The target is a C4-type zinc ribbon domain-containing protein from Chloroflexota.

Target sequence: MTTASQLYSLQAFDLALDEIDLQKNQAQRELETGIASDQLVLALQAETDGLEEVRRQHREEQVGAETQRERSAELDRQLYGGELTNPRDLESLEREAANARNLSQDRETKLLELSLRAEEHRNKCEQLEKQLADLKAGWESRSAQLAEKISGWSTEREALADQRGNLASTFEPIVVQKYEVLRKAKSGTAVAKVLRGLCQGCQMSLPTQQQQQVRSGRQTVLCSSCGRMLCIG

Starting minibinder sequence: SVEANLEIFRQFNRAANAGSVTVAQFDALIAELEELAKGFFPGPRAIALDLAGFMRRKRQDQENMDGFRARHPELFNQ

Backbone model:
């Protein structure tokens, strides 16, 4: 086997390690990003604040409504109690009682409005809480799956790194160093196969003489276009 | 909706104030509302029972007014 062909085997390990690192990095970024819940949290806070304000208004209105109900009830008791016999006094009392009943009704209407608004806020809070709980549960499941995948890739990476290290030790250190510099400079590939007269690293054609030099295996041949080491496919 | 429910309630109040709702009609509405409320979740059930309580007070007002008008017809023909 030529030096370039042996380095091509080393490159297969490095490409596999690069793929594992890419997958691990994407999974780590997903773990760090988490789920997008900020809008739901803000909406829940707004509905919670709205519910608390409406409940405060309801408590305040309830005091006034009870007072007005008691006044209306007192005037009704005077009106129906039979103690007044003067027609003018009865007419005046009836008008006052009717006015008190209308005011009491207005306050009861406001209480109903506040009760309906509170129920609307409560329903929205419940809906938003359910949505947040579902997102949290889904994230807990997904994050556990990601952690398991990262652990599995870490184990696989360690084994591949050991195998790569064993192969790399069969080369002179300077050869591996030059390979690694070239690989970084050429987007992860330092060695390319030649297929049908083309460098598979850059897709440029090779001069016929250079193709024959690669086939002979007598010396290391570099692509004249990209500088990758060439080997037979 | 809140606004739709409030308008229905306001229309009811106008009819009751005009004397267009009889004691028997109040009793029927209250019975129907309380029966429906048995199937409601706690929040809406509490609101429905409060409304039934309000309707009972209006029913009592109507019954009292009917008796008062019978005793004092001269005050309501002027």
């Amino acid at each position: 086997m030529t030096t370039a062909s042996q380095l091509y085997s080393l490159q297969a390990f490095d490409l596999a390690l690069d793929e594992i690192d890419l997958q691990k990095n994407q999974a780590q970024r997903e773990l760090e990003t988490g789920i997008a819940s900020d809008q739901l949290v803000l909406a829940l806070q707004a509905e919670t604040d709205g519910l608390e304000e409406v409940r405060r208004q309801h408590r305040e209105e309830q005091v006034g409504a009870e007072t007005q109900r008691e006044r209306s009830a007192e005037l009704d008791r005077q009106l129906y109690g039979g103690e007044l016999t003067n027609p003018r006094d009865l007419e005046s009392l009836e008008r006052e009682a009717a006015n008190a009943r209308n005011l009491s009704q207005d306050r009861e209407t406001k209480l109903l409005e506040l009760s309906l608004r509170a129920e609307e806020h409560r329903n929205k809070c419940e809906q938003l809480e359910k949505q947040l709980a579902d997102l949290k549960a889904g994230w807990e499941s997904r994050s556990a799956q990601l952690a398991e995948k990262i652990s599995g890739w870490s184990t696989e990476r360690e084994a591949l790194a050991d195998q790569r290290g064993n192969l790399a030790s069969t080369f002179e250190p300077i050869v591996v160093q030059k390979y690694e510099v070239l690989r970084k400079a050429k987007s992860g590939t330092a060695v390319a196969k030649v297929l049908r007269g083309l460098c598979q690293g850059c897709q440029m054609s090779l001069p016929t003489q250079q193709q024959q030099q690669v086939r002979s295996g007598r010396q290391t041949v570099l692509c004249s276009s990209c500088g990758r080491m060439l080997c037979i496919g | 909706s809140v606004e739709a429910n409030l308008e229905i309630f306001r229309q009811f109040n106008r009819a009751a104030n005009a004397g267009s709702v009889t004691v028997a009609q109040f009793d029927a509405l209250i019975a129907e509302l309380e029966e429906l409320a048995k199937g409601f979740f706690p929040g809406p059930r509490a609101i429905a029972l409060d409304l039934a309580g309000f309707m009972r007070r209006k029913r009592q007002d109507q019954e009292n007014m009917d008796g008062f008008r019978a005793r004092h017809p001269e005050l309501f023909n002027q």

All structures and binding outcomes described here come from prediction, and none has been measured.

The first variant carries H72V, in a binder loop where the histidine only grazes target L90. Think of H72V as a severe downgrade to predicted binding. The binder no longer finds a reliable position on the target, and the starting design remains the current lead. So slight a contact does not explain so large a loss.

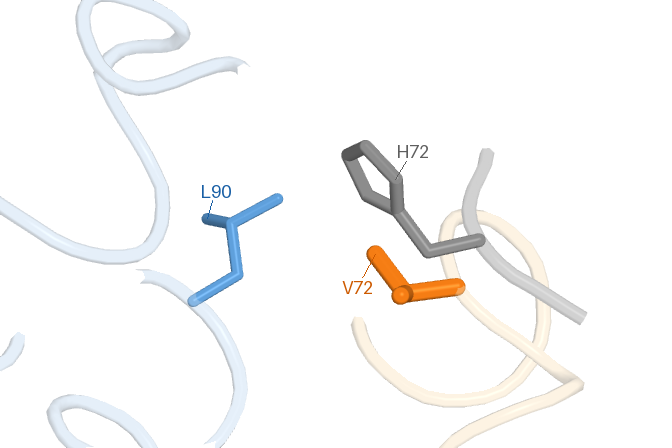
H72V beside target L90, with the old side chain in gray, the new one in orange and the target residue in blue. Dashes in these pictures mark polar contacts in a single prediction; a bond that most other predictions lack is treated as absent in the text.

R57I replaces an arginine in binder helix 3 that forms a salt bridge with target E108 and lies against target R69, despite their like charges. At a glance, R57I seems to hurt modelled binding badly. No dependable complex emerges. Isoleucine removes the repulsion but also the salt bridge, which may be the more important of the two.

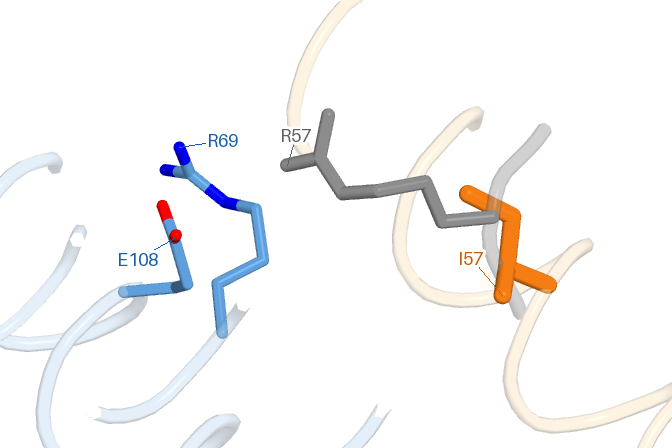
R57I with target R69 and E108.

Farther along helix 3, F68M replaces a ring that rests against target L79 and Y80. The predicted effect of F68M is that binding gets much weaker. The binder's placement becomes uncertain. Methionine is also hydrophobic, so this patch probably favors the broad, rigid face of a ring over a flexible chain.

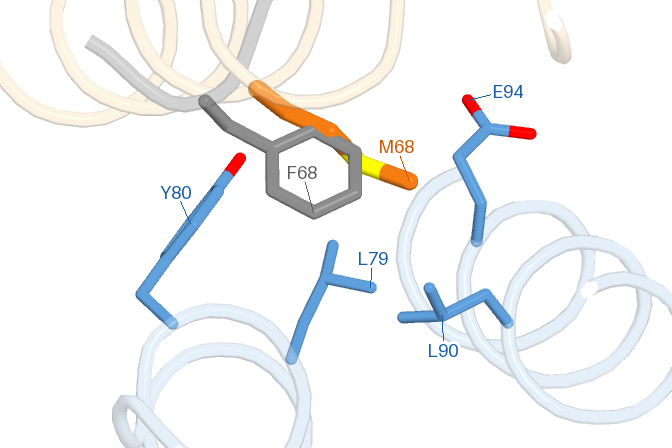
F68M with target L79, Y80, L90 and E94.

In binder helix 1, L6Y replaces a leucine that touches target E113 and L116. L6Y is worth a look, because it sharply impairs computed binding. The variant has no trustworthy bound arrangement. The larger tyrosine may be hard to accommodate, given how helix 1 sits in the current lead.

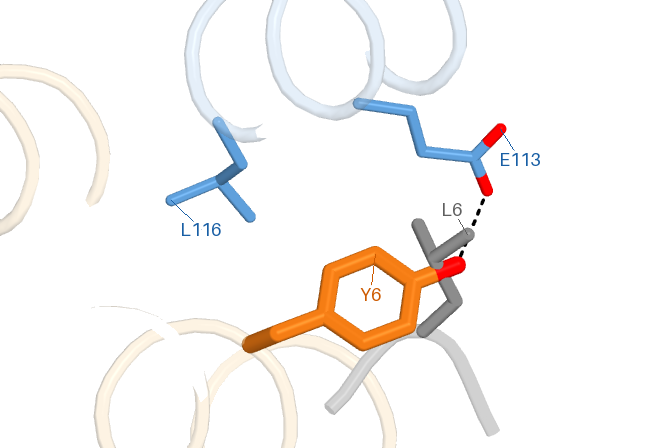
L6Y near target E113 and L116, with the old binder laid onto the new pose.

R10T changes a helix 1 arginine that has no lasting contact with the target. Think of R10T as a downgrade to expected binding. Threonine finds no steady partner either, and elsewhere binder P44 loses contact with target E119. Local contacts offer no explanation, although a positive charge could help at a distance on this glutamate-rich surface.

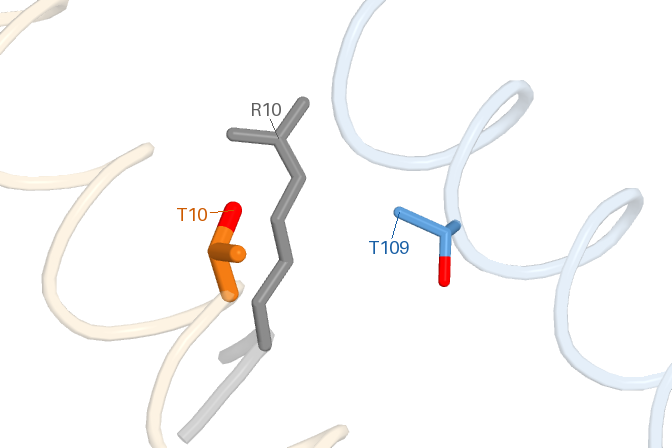
R10T with target T109.

N64F puts an aromatic ring in binder helix 3, where asparagine leans on target Y80. On a quick pass, N64F seems to hurt predicted binding greatly. The partners settle into no clear arrangement. A neighboring tyrosine does not guarantee ring stacking, and this position may need a small or polar side chain.

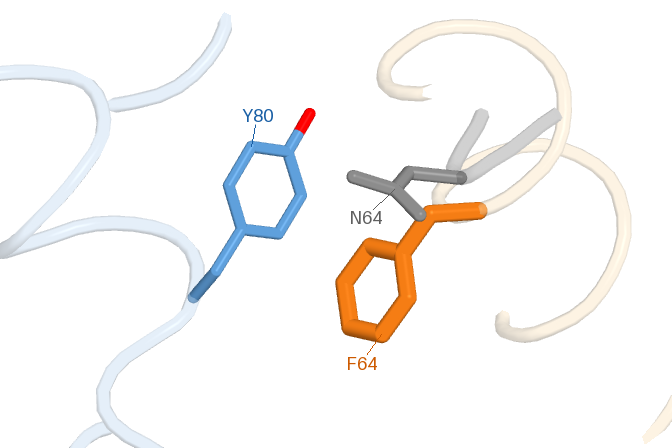
N64F near target Y80, with the old binder superimposed on the new pose.

N5M replaces a helix 1 asparagine that makes no consistent target contact. The computed effect of N5M is that binding gets far weaker. The binder cannot be placed with confidence, for reasons the contacts do not reveal. The starting design is still the current lead.

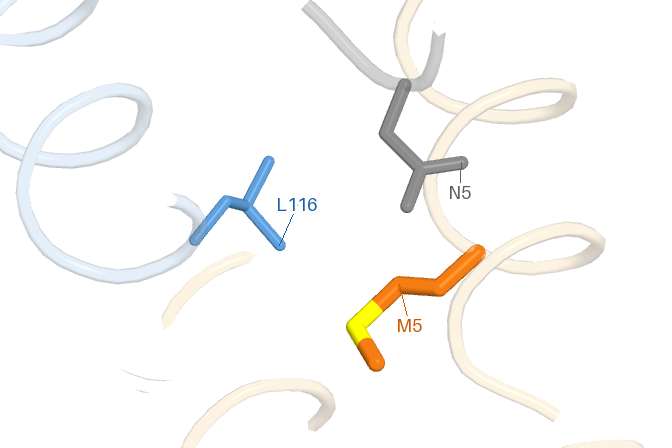
N5M near target L116, with the old binder laid onto the new pose.

G19P changes a glycine in the loop after binder helix 1, also without a steady partner on the target. G19P deserves a look, because it improves modelled binding. Proline makes no regular contact itself, but the contacts of helix 1 shift. Binder V2 moves from target L116 to N123, binder F9 and R10 both gain target L116, and binder L6 and F9 release target E113 and T109, respectively. Proline restricts the backbone where glycine leaves it free, so a stiffer loop may seat the helix more favorably. G19P is carried forward in the current lead.

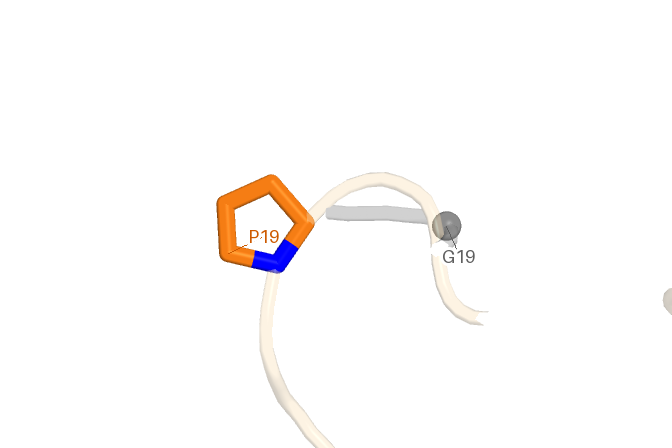
G19P, with the old binder laid onto the new pose and no target residue near enough to draw.

R57P replaces the helix 3 arginine, which still pairs with target E108 and lies against target R69. Think of R57P as a major downgrade to predicted binding. No convincing complex forms. As with isoleucine, the charge that complements E108 is gone, and proline probably disturbs the helix as well, since it cannot donate a backbone hydrogen bond.

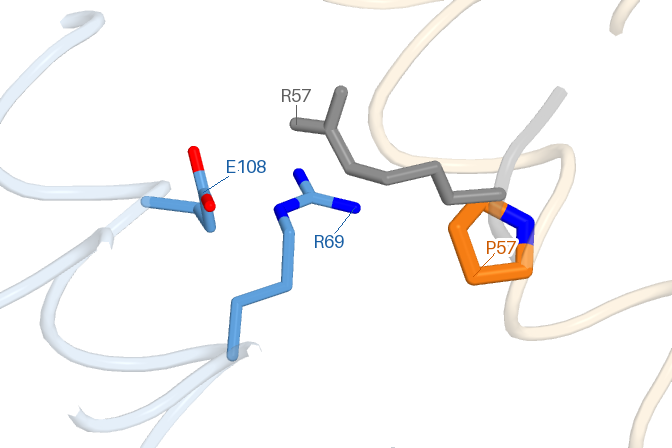
R57P with target R69 and E108.

N64I exchanges the binder asparagine beside target Y80 for a branched aliphatic residue. At a glance, N64I seems to hurt computed binding severely. The bound position is again unreliable. Two hydrophobic replacements of different shape now fare alike, which suggests that the polarity or compactness of asparagine matters here.

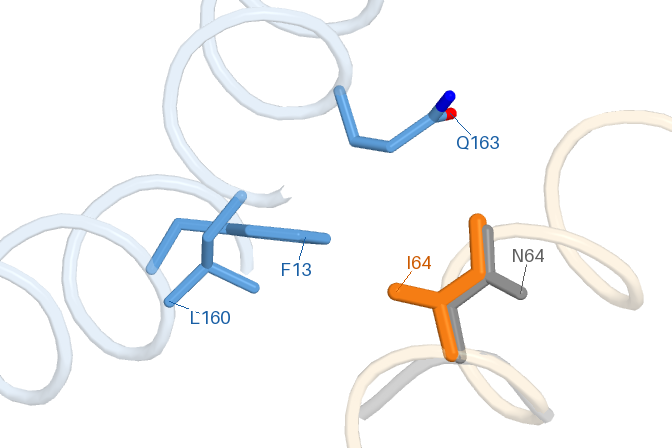
N64I with target F13, L160 and Q163, the old binder being laid onto the new pose.

I47V shortens a helix 3 side chain that nestles against target S115, L116 and E119. The expected effect of I47V is that binding gets much weaker. The model yields no secure docking. Valine is only one carbon smaller, but that reach may be needed to meet the target or to support the binder's own helical packing.

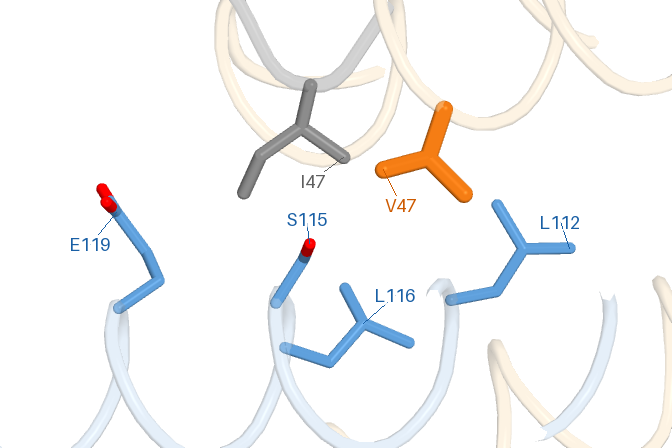
I47V with target L112, S115, L116 and E119.

N13L replaces a helix 1 asparagine that, in the current lead, hydrogen-bonds to target T109 and touches target L112. N13L is worth a look, because it improves predicted binding. Leucine gives up the hydrogen bond and stays against L112. Elsewhere, binder E3 gains hydrogen bonds to target N123 and Q127, and binder L6 reaches target E119, while binder R10 loses a salt bridge with target E113 and binder I47 leaves target L116. A nonpolar partner probably suits L112 better than an amide does, and leucine also favors a helix. N13L joins G19P in the current lead.

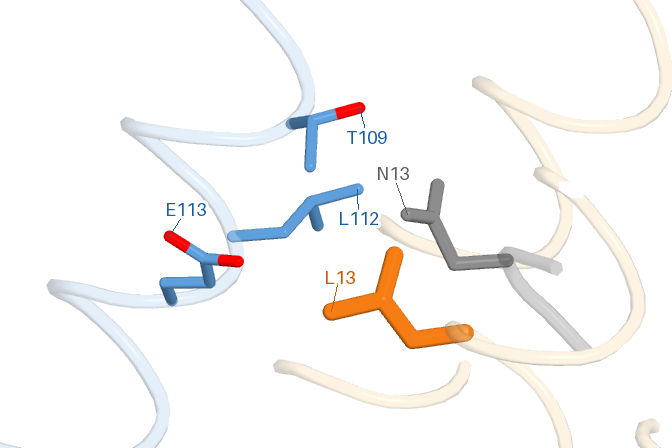
N13L with target T109, L112 and E113.

E3D shortens the helix 1 glutamate that hydrogen-bonds to target N123 and Q127. Think of E3D as a roughly neutral replacement for modelled binding. Aspartate keeps the charge but only brushes N123, so those hydrogen bonds apparently add little, perhaps because water competes for them at the edge of the interface. The current lead keeps E3.

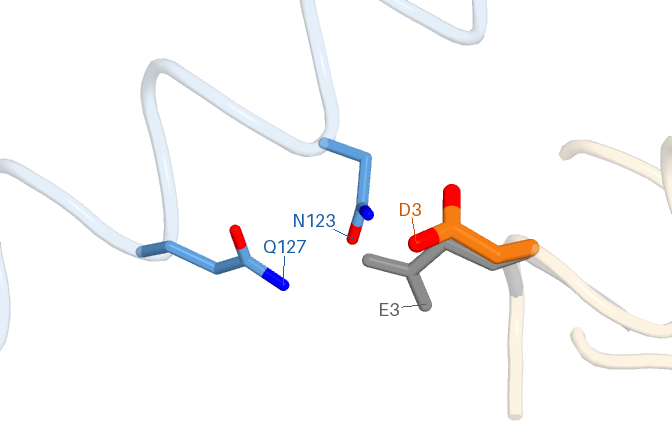
E3D with target N123 and Q127.

F54Y adds a hydroxyl to the helix 3 ring that lies across target Q105, E108 and L112. On a quick pass, F54Y seems neutral for predicted binding. Tyrosine retains those contacts and adds a hydrogen bond to target T109, while binder F76 loses touch with target E94. The shared ring likely does most of the work, and the new bond may only repay the cost of taking the hydroxyl out of water. The current lead keeps F54.

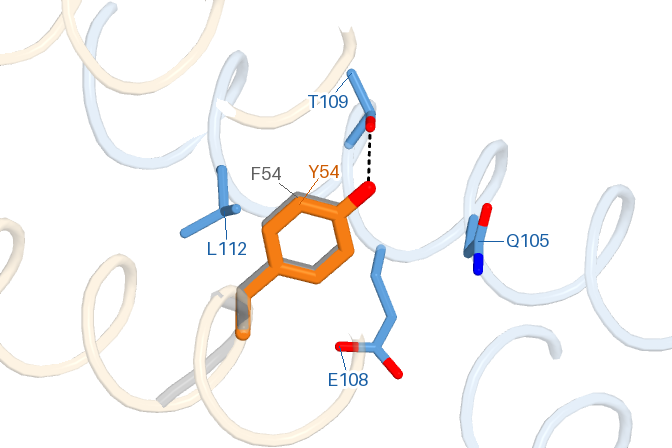
F54Y with target Q105, E108, T109 and L112.

F9K puts a charge in binder helix 1, where phenylalanine covers target L112 and L116. The computed effect of F9K is that binding gets neither clearly stronger nor weaker. Lysine stays against L116 and forms a salt bridge with target E119. Binder I47 gains target L116 and E119, whereas binder E3 loses its hydrogen bonds and binder R10 leaves L116. Charge pairing plausibly offsets the lost aromatic packing. The replacement is not kept.

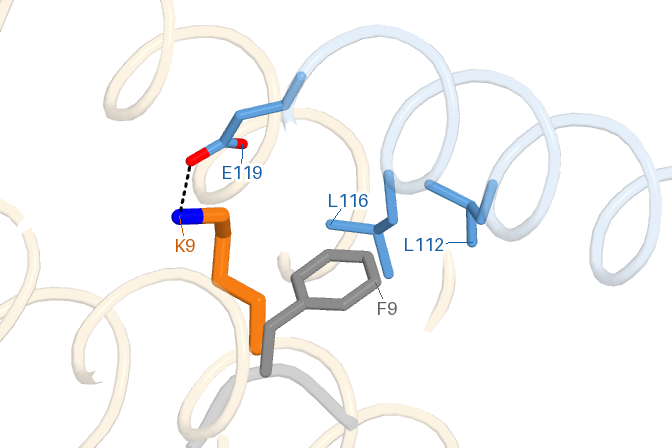
F9K with target L112, L116 and E119.

L6Y is now made alongside G19P and N13L, with the binder leucine resting on target L116, E119 and E120. L6Y merits a look, because it hardly moves predicted binding. Tyrosine keeps these neighbors and hydrogen-bonds to both the side chain and backbone of E119. Binder I47 gains target L116 and E119, and binder E3 loses its bonds to target N123 and Q127. The same replacement is very costly in the starting design, so the reseated helix may offer more room, or the interface may simply be more tolerant. The current lead keeps L6.

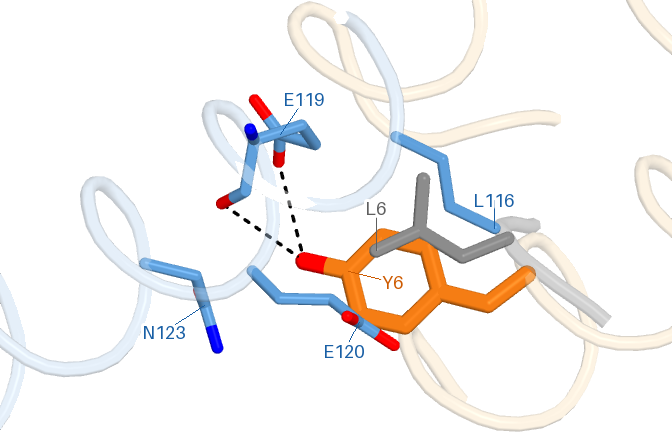
L6Y with target L116, E119, E120 and N123.

L51S replaces a helix 3 leucine that meets target L112. Think of L51S as a steep downgrade to expected binding. The variant has no well-defined place on the target. Small, polar serine probably leaves a gap in the hydrophobic cluster around L112 and may loosen the binder's core too.

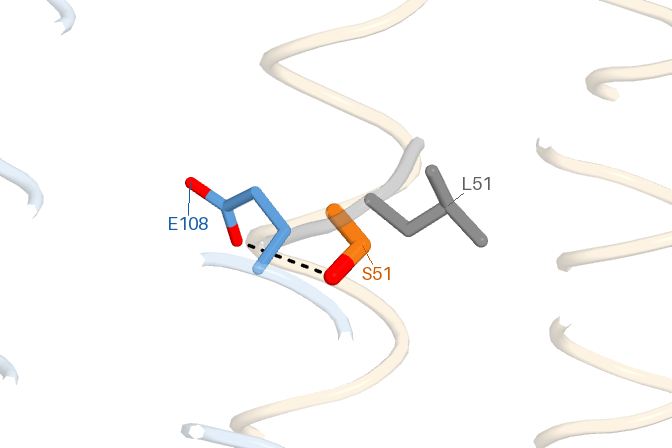
L51S near target E108, with the old binder superimposed on the new pose.

The best design overall carries G19P and N13L. It is predicted to bind far better than the starting design, with a confidently modelled interface.

Final sequence: SVEANLEIFRQFLRAANAPSVTVAQFDALIAELEELAKGFFPGPRAIALDLAGFMRRKRQDQENMDGFRARHPELFNQ

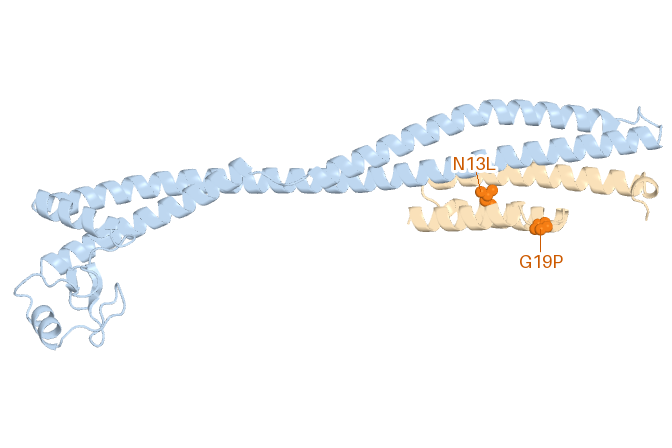
The whole final complex, with the target in pale blue, the binder in pale orange and the side chains from N13L and G19P as orange spheres.

The predictions favor a binder that covers target L112 and L116 with nonpolar side chains from helices 1 and 3. Binder F9, L13, L51 and F54 surround L112, while binder L6, F9 and R10 meet L116. Leucine is preferred to asparagine at position 13 and to serine at 51, and isoleucine to valine at 47, beside target S115. Farther along helix 3, the favored residues are arginine at 57 for target E108, compact polar asparagine at 64 beside target Y80, and phenylalanine at 68 against target L79, Y80, L90 and E94. Proline at loop position 19 helps without a steady contact of its own.

Against that background, aspartate at binder position 3, tyrosine at 6 or 54 and lysine at 9 are each tolerated, but added hydrogen bonds or salt bridges bring no clear predicted gain. The models argue against trimming I47 or L51, removing the charge of R57, making position 64 hydrophobic or giving up the ring at 68. They also favor keeping binder N5, R10 and H72, whose tested replacements are costly even though these residues make little or no target contact in the starting design.